# Shaping a nanobody against a bacterial dehydratase

How does a binder cover a greasy surface when that surface is threaded with charges? The site here, on a putative bacterial pterin-4-alpha-carbinolamine dehydratase, mixes aromatic and aliphatic side chains with several acids and an arginine. Burying the nonpolar groups is generally favorable, but burying a charge without a partner is costly.

The target sequence: MVGRRGQEGAMAADEDTIEPPHGWELTGDRLHRELEFADFTEAFAFMTRVAAEAERMDHHPDWSNSYNTVTIDLVSHDAGGLTSRDQALAEAINSLVDAPDDV

The starting nanobody: QVQLQESGGGLVQPGGSLRLSCAASGRTVSIITMGWFRQAPGKGREFVASIILVLGVTDYTDSVKGRFTISRDNAKNTMYLQMNNLKPEDTATYYCARKRLGAKPRSEEGYDHWGQGTQVTVSS

Predicted structure:
């Protein structure tokens, strides 16, 4: 899996052509999202689910939590910008957030 | 889609106990918080208890504190409601539901996937 640069960040599909997944904003070569939850424990439970996804994918967010708010930035530091790994993690996070009828 | 199925209801004498189960299937990864609600004949649906599945953090309406315990088995995608010291006032159809992220845990409007309900009758 690792080292497949052509699949993860194909040169023609770099940040110039990547459309942000639903719910994400392209900001300064990053995918950005802010999420609000009912309280701290729900926010932390959500982060716990994201952490499991990130570890399985070996791709981790730059993120923070303040009480009921989680701020997430996705970027591939080794590539100096966005790659398919960022898109994949954004979509995995969307699966945790979006209702089944949200498409 | 998330599907929820309650079981374990029945007829019980005052002071008795029942254990309700709610089995989840489908897109279970999207389930972070689940709750139990109940509806007595002629009344609206009211909050009973909720649990944040991965953390086990619980909340209860005052009238059931000390008598009801919500719990879960994450490996089986199943939530439980242990009901002890049952009273005639606990007679209702009990529903399990999944809470939408960000919604208040005690308001039925914050829940968007409901089971079919299981009847609990406490005979006086």
């Amino acid at each position: 899996m690792v080292g497949r640069r052509g699949q993860e960040g194909a040169m023609a599909a770099d940040e110039d052509t990547i459309e942000p997944p639903h719910g994400w904003e392209l900001t300064g070569d990053r995918l950005h999202r802010e999420l609000e939850f009912a309280d701290f424990t729900e926010a932390f439970a959500f982060m716990t689910r994201v952490a499991a996804e990130a570890e399985r994918m070996d791709h981790h967010p730059d993120w923070s939590n303040s009480y009921n708010t989680v701020t997430i930035d996705l970027v591939s530091h080794d590539a100096g910008g966005l790659t398919s790994r960022d898109q994949a993690l954004a979509e995995a996070i969307n699966s945790l957030v979006d209702a089944p009828d949200d498409v | 889609q998330v599907q929820l199925q309650e079981s374990g209801g029945g007829l019980v004498q005052p002071g008795g106990s029942l254990r309700l189960s709610c089995a989840a299937s489908g897109r279970t990864v999207s389930i972070i918080t689940m709750g139990w609600f109940r509806q007595a004949p002629g009344k609206g649906r009211e909050f009973v208890a909720s649990i944040i599945l991965v953390l086990g953090v619980t909340d209860y309406t005052d009238s059931v504190k000390g008598r009801f315990t919500i719990s879960r088995d994450n490996a089986k995608n199943t939530m439980y409601l242990q009901m002890n010291n049952l009273k005639p006032e606990d007679t209702a159809t009990y529903y399990c539901a999944r809470k939408r992220l960000g919604a208040k845990p005690r308001s039925e409007e914050g829940y968007d996937h409901w089971g079919q309900g299981t009847q609990v009758t406490v005979s006086s």

Every structure and binding effect described here comes from computation, not experiment. Residues are numbered sequentially along each chain, without an antibody numbering scheme. Substitutions are always in the nanobody, and each variant is compared with the template, the best design so far.

1. Ile32 in CDR1 rests against the target's Phe46 and Arg49, and Ile52 in CDR2 against its Thr41. What do Ile32 to Leu and Ile52 to Leu do to binding? Prediction: Nothing. The two designs come out about level, so the template stays. Leu32 keeps the same partners, and Leu52 also reaches the target's Glu42 and Ala45, while Val54 and Leu101 of the nanobody each lose a contact. These similar hydrophobic side chains seem to redistribute the packing without improving it.

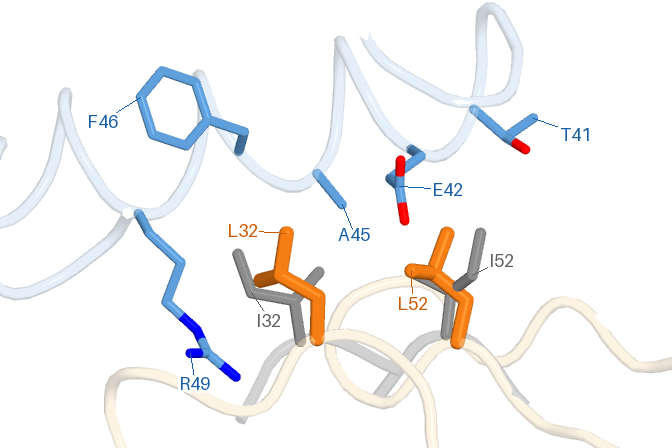
Ile32 to Leu and Ile52 to Leu near target Thr41, Glu42, Ala45, Phe46 and Arg49, with old side chains gray, new ones orange and target residues blue. Each close-up shows one of several predicted models, with close polar atoms joined by dashes; the text goes by what most predictions agree on, which may be fewer bonds.

2. Leu55 covers Thr41, Phe44 and Ala45 on a target helix, and Lys99 forms a salt bridge with the target's Glu42. Would you keep Leu55 to Ile with Lys99 to Ser, or drop them? Prediction: Drop them; binding suffers badly. The variant cannot be placed reliably on the target. Serine gives up the charge pairing and isoleucine branches closer to the backbone, so either could be responsible.

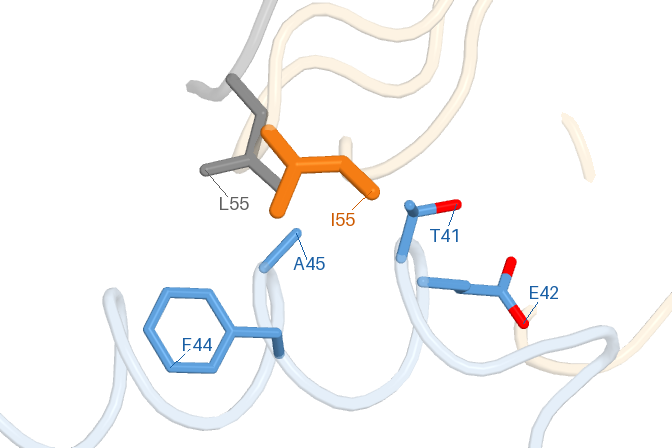
Leu55 to Ile, laid onto the template's pose, beside target Thr41, Glu42, Phe44 and Ala45.

3. Thr28 has no consistent partner, and Leu53 only grazes the target's Arg49. How is binding affected by Thr28 to Asp and Leu53 to Glu? Prediction: Negatively. The variant's position is uncertain, leaving no evidence that Glu53 pairs with the arginine. Two extra negative charges may be unwelcome on an already acidic target.

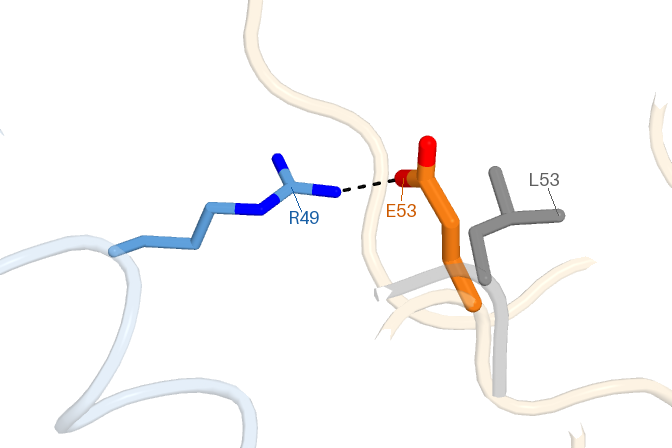
Leu53 to Glu beside target Arg49.

4. Ser30 brushes the target's Ser95 and Leu96, and the nanobody's Arg98 brushes target Ala99 and Pro100. What verdict describes binding after Ser30 to Tyr and Arg98 to Phe? Prediction: Decline. No dependable binding geometry emerges. The rings may crowd this edge of the site, or the lost positive charge may matter near the target's acidic tail.

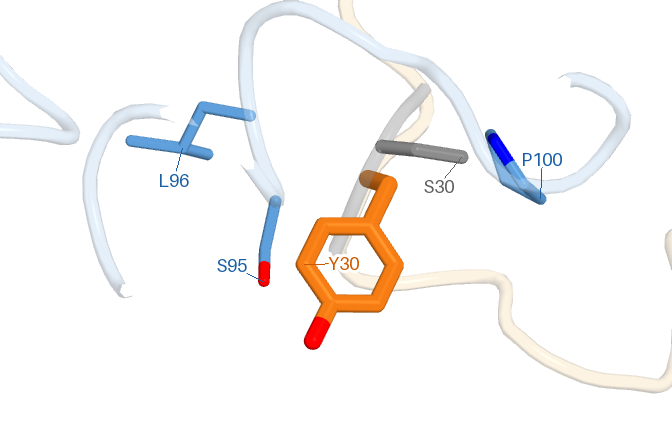
Ser30 to Tyr near target Ser95, Leu96 and Pro100.

5. Ile32 sits against the target's Phe46 and Arg49, while Tyr111 makes no lasting contact. Are Ile32 to Pro and Tyr111 to Asn worth keeping? Prediction: No; binding falls steeply. Again the model cannot settle on a placement. Proline restricts the backbone and removes its hydrogen-bond donor, which could distort CDR1, though Tyr111 might also support the nanobody's own structure.

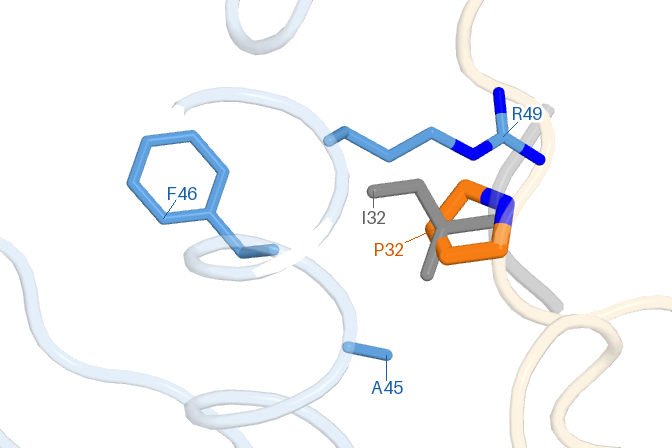
Ile32 to Pro, laid onto the template's pose, near target Ala45, Phe46 and Arg49.

6. Thr33 just reaches the target's Glu42, and Pro105 has no regular partner. How does binding respond to Thr33 to Arg and Pro105 to Asn? Prediction: Positively. This variant becomes the template. Arg33 forms salt bridges with the target's Asp39 and Glu42, and Asn105 hydrogen bonds to that same Asp39. Arginine's long reach and broad charged tip plausibly suit the neighboring acids, although the gain belongs to both substitutions together.

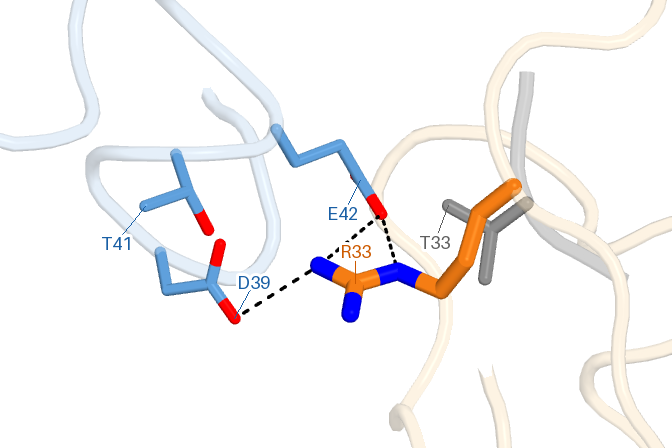
Thr33 to Arg near target Asp39, Thr41 and Glu42.

7. Val54 lies against the target's Ala45, and Asn105 has its new bond to target Asp39. What follows for binding from Val54 to Ala and Asn105 to Ala? Prediction: Decline. Ala54 loses steady contact, and Ala105 only skims the target's Ala38. Trimming both side chains removes some packing and a hydrogen bond, which probably explains the loss.

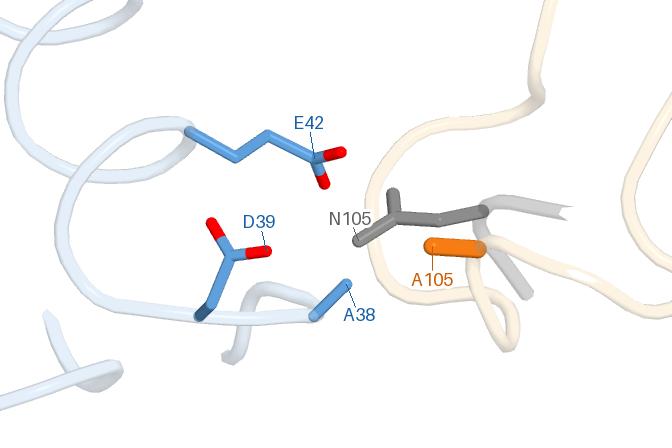
Asn105 to Ala near target Ala38, Asp39 and Glu42.

8. Val29 and Gly102 make backbone hydrogen bonds to the target's Arg49 and Glu42, respectively. Would you keep or drop Val29 to Asn with Gly102 to Phe? Prediction: Keep them; binding improves. The pair enters the template. Asn29 preserves its backbone bond, while Phe102 trades the bond to Glu42 for packing against the target's Leu35, Phe37 and Val97. Covering that hydrophobic cluster likely helps, enough that the variant advances even as Asn105 loses its bond to target Asp39.

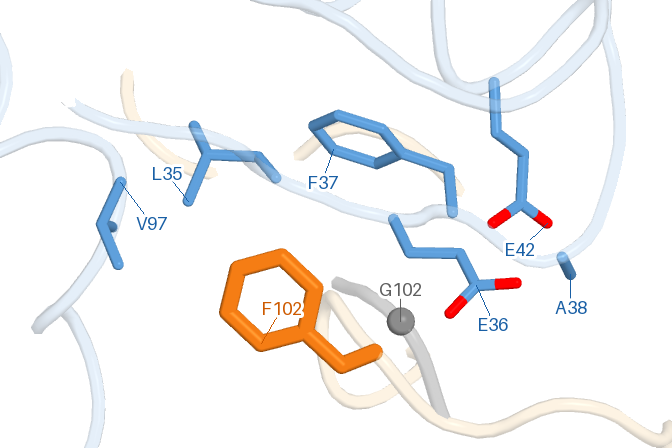
Gly102 to Phe among target Leu35, Glu36, Phe37, Ala38, Glu42 and Val97.

9. Arg27 now lightly touches the target's Ser95, Asp98 and Pro100, and Val57 grazes its Thr41. How is binding affected by Arg27 to Val and Val57 to Gln? Prediction: Very negatively. Val27 has no stable contact, while Gln57 settles against Thr41. These small contact changes hardly explain so large a loss, but removing a positive charge near the acidic tail may contribute.

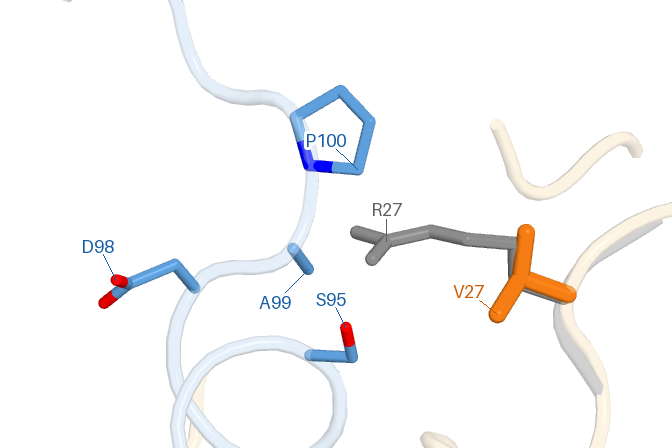
Arg27 to Val near target Ser95, Asp98, Ala99 and Pro100.

10. Ser30 skims the target's Ser95, Leu96 and Ala99, and the nanobody's Arg98 skims target Ala99 and Pro100. Which word sums up binding after Ser30 to Met and Arg98 to Asn? Prediction: Decline. The modelled loss is large. Met30 leans on Ala99, but Asn98 makes no consistent contact. As in variant 4, position 30 grows and position 98 loses its charge, so the two possible causes remain entangled.

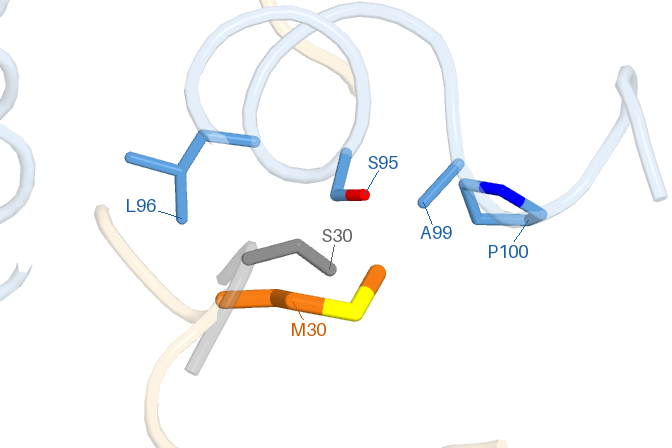
Ser30 to Met near target Ser95, Leu96, Ala99 and Pro100.

11. Arg33 bridges the target's Asp39 and Glu42, and Phe102 covers its Leu35, Phe37 and Val97. Should Arg33 to Lys and Phe102 to Val be kept? Prediction: Drop them; binding suffers greatly. Lys33 retains only the Glu42 salt bridge, Val102 merely brushes the target's Glu36, and Asn29 loses its bond to target Arg49. Preserving charge and hydrophobicity is apparently not enough when shape and reach change.

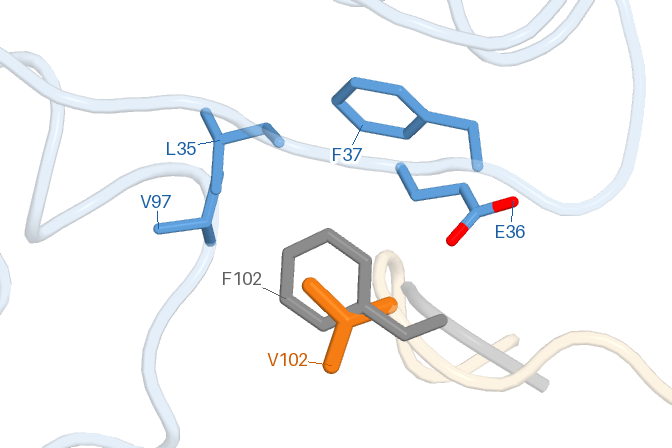
Phe102 to Val near target Leu35, Glu36, Phe37 and Val97.

12. Asn29 bonds through its backbone to the target's Arg49, and Phe102 occupies the hydrophobic cluster. What happens to binding with Asn29 to Ser and Phe102 to Gly? Prediction: It weakens. Ser29 only grazes the target's Arg49 and Leu96. The bonds from Gly102 to target Glu42 and from Asn105 to target Asp39 return, but seemingly cannot offset the lost ring packing and Arg49 bond.

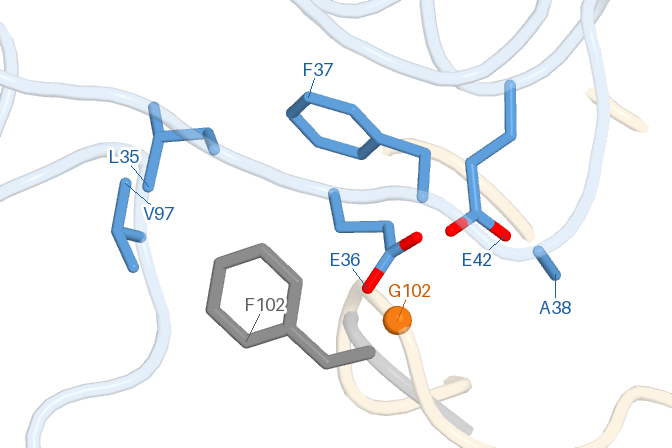
Phe102 to Gly near target Leu35, Glu36, Phe37, Ala38, Glu42 and Val97.

13. Leu55 contacts the target's Thr41, Phe44 and Ala45, and Lys104 hydrogen bonds to the target backbone at Glu36 and Phe37. How does binding fare with Leu55 to Tyr and Lys104 to Asn? Prediction: Worse. Tyr55 gains a hydrogen bond to the target's Thr48 but leaves Thr41, and Asn104 loses touch. Ile32 also comes off target Phe46. Asparagine may be too short, and the tyrosine may disturb the fit along the helix.

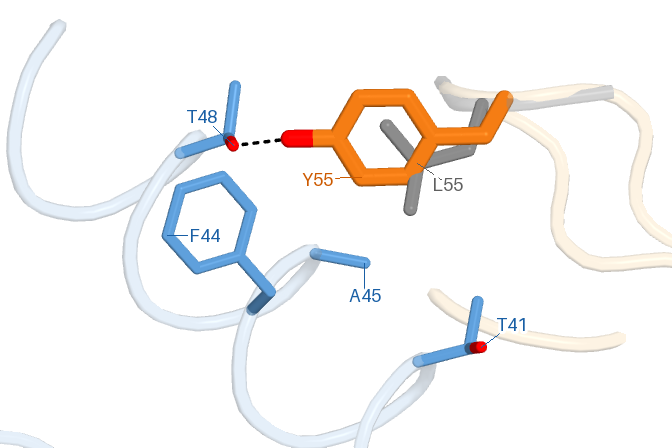
Leu55 to Tyr beside target Thr41, Phe44, Ala45 and Thr48.

14. The nanobody's Leu101 nestles against target Phe37, Phe46 and Val97, while Asp112 has no steady partner. Would you keep or drop Leu101 to Ile with Asp112 to Leu? Prediction: Keep them; binding improves. This is the new template. Ile101 retains all those partners and adds the target's Asp98, through both packing and a backbone hydrogen bond. Leu112 meets the target's Asp102. A better fit at 101 and less repulsion from the acidic tail are both plausible reasons.

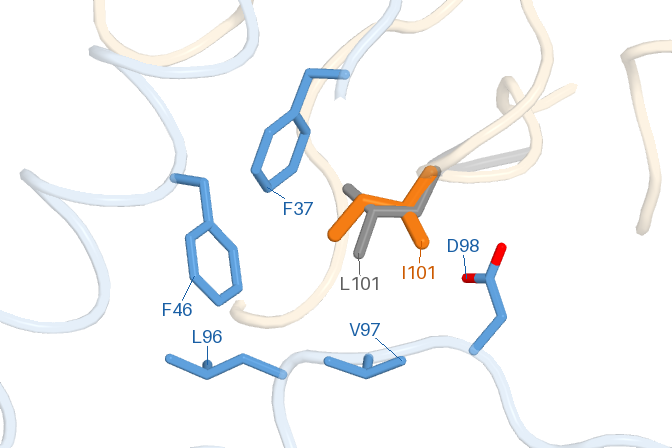
Leu101 to Ile among target Phe37, Phe46, Leu96, Val97 and Asp98.

15. Ile32 now contacts the target's Glu42, Ala45 and Phe46, and Ile52 its Thr41 and Glu42. How is binding affected by Ile32 to Pro and Ile52 to Lys? Prediction: Very negatively. The complex has no trustworthy arrangement. A second steep loss involving Pro32 casts suspicion on proline, though partly burying the lysine could also be costly, even near an acid.

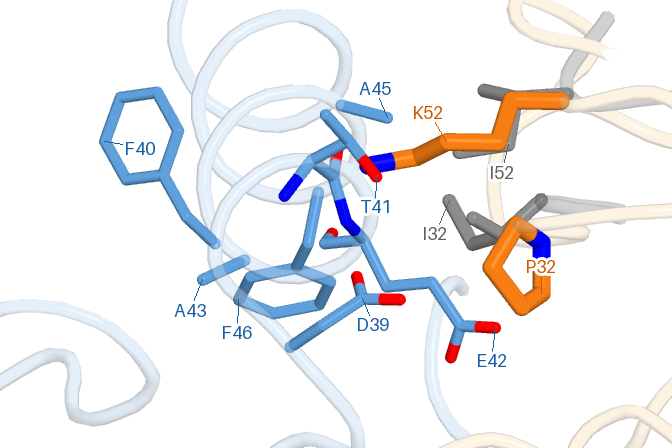
Ile32 to Pro and Ile52 to Lys, laid onto the template's pose, near target Asp39, Thr41, Glu42, Ala45 and Phe46.

16. Leu55 spans the target's Thr41, Phe44 and Ala45, and Ile101 contacts its Phe37, Phe46, Val97 and Asp98. What verdict fits binding after Leu55 to Val and Ile101 to Phe? Prediction: Decline. The computed drop is severe. Val55 retains only a faint touch on Thr41. Phe101 adds the target's Leu96 but loses the backbone bond to Asp98, and neighboring Phe102 comes off Phe37. Valine looks too short, and adjacent rings may compete for room.

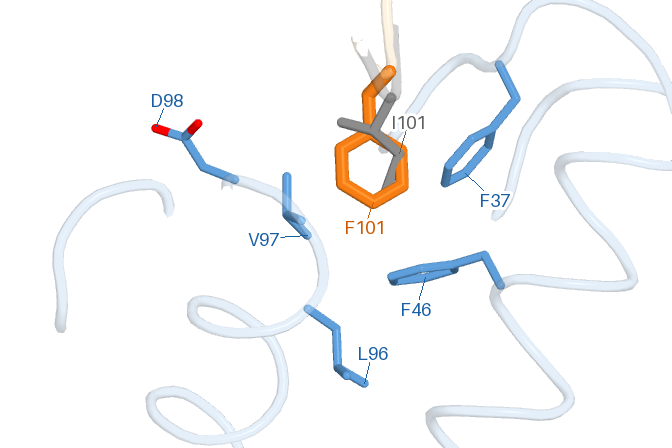
Ile101 to Phe among target Phe37, Phe46, Leu96, Val97 and Asp98.

17. Arg27 hydrogen bonds to the backbone of target Ser95, and Ile32 lies against target Glu42, Ala45 and Phe46. Would you keep Arg27 to Tyr with Ile32 to Tyr? Prediction: Drop them; binding suffers badly. Tyr27 preserves the bond, and Tyr32 extends to the target's Arg49 and Leu96, bonding to the latter's backbone. However, Ile101 loses target Phe46 and Ser30 loses its packing against Leu96. The ring at 32 may displace its neighbors, and the missing charge at 27 may add to the cost.

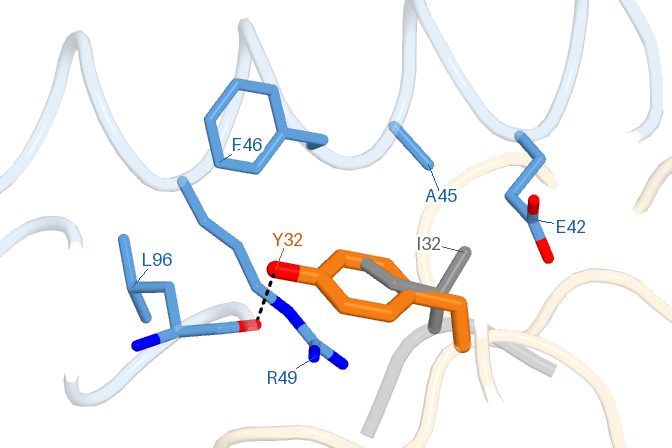
Ile32 to Tyr among target Glu42, Ala45, Phe46, Arg49 and Leu96.

The best design is variant 14, which has a confidently modelled interface and is predicted to bind far better than the start. It carries Val29 to Asn, Thr33 to Arg, Leu101 to Ile, Gly102 to Phe, Pro105 to Asn and Asp112 to Leu.

Its sequence: QVQLQESGGGLVQPGGSLRLSCAASGRTNSIIRMGWFRQAPGKGREFVASIILVLGVTDYTDSVKGRFTISRDNAKNTMYLQMNNLKPEDTATYYCARKRIFAKNRSEEGYLHWGQGTQVTVSS

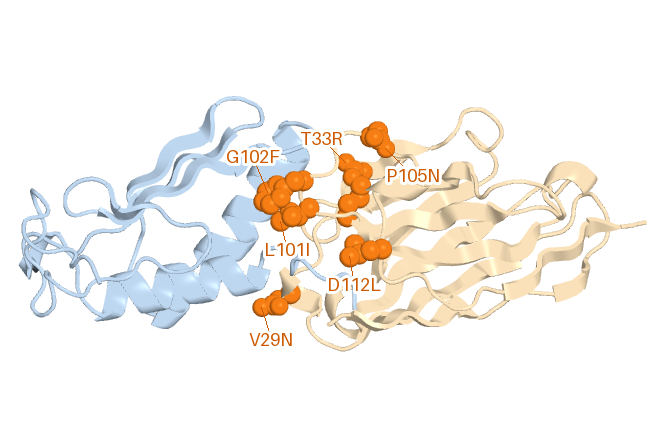
The final complex, with the target pale blue, the nanobody pale orange and side chains that differ from the start shown as orange spheres.

What does this target want? Substitutions came in pairs, so individual preferences are inferences. The predictions favor a closely fitted hydrophobic center: nanobody Ile101 and Phe102 over the target's Leu35, Phe37, Phe46 and Val97, with medium aliphatic side chains at nanobody positions 32, 52, 54 and 55 along the helix from Thr41 to Thr48.

Around that center, they favor long, positive side chains. Nanobody Arg33 pairs with target Asp39 and Glu42, Lys99 with target Glu42, and Arg98 with target Asp98, while Arg27 and Lys104 reach the target's backbone. The CDR1 backbone at 29 and 31 holds the target's Arg49.

The modelled results argue against adding acids, removing those positive charges, placing proline at 32, shrinking 54, 55 or 102, and putting rings at 32, 55 or 101, where a new contact tends to come at a neighbor's expense.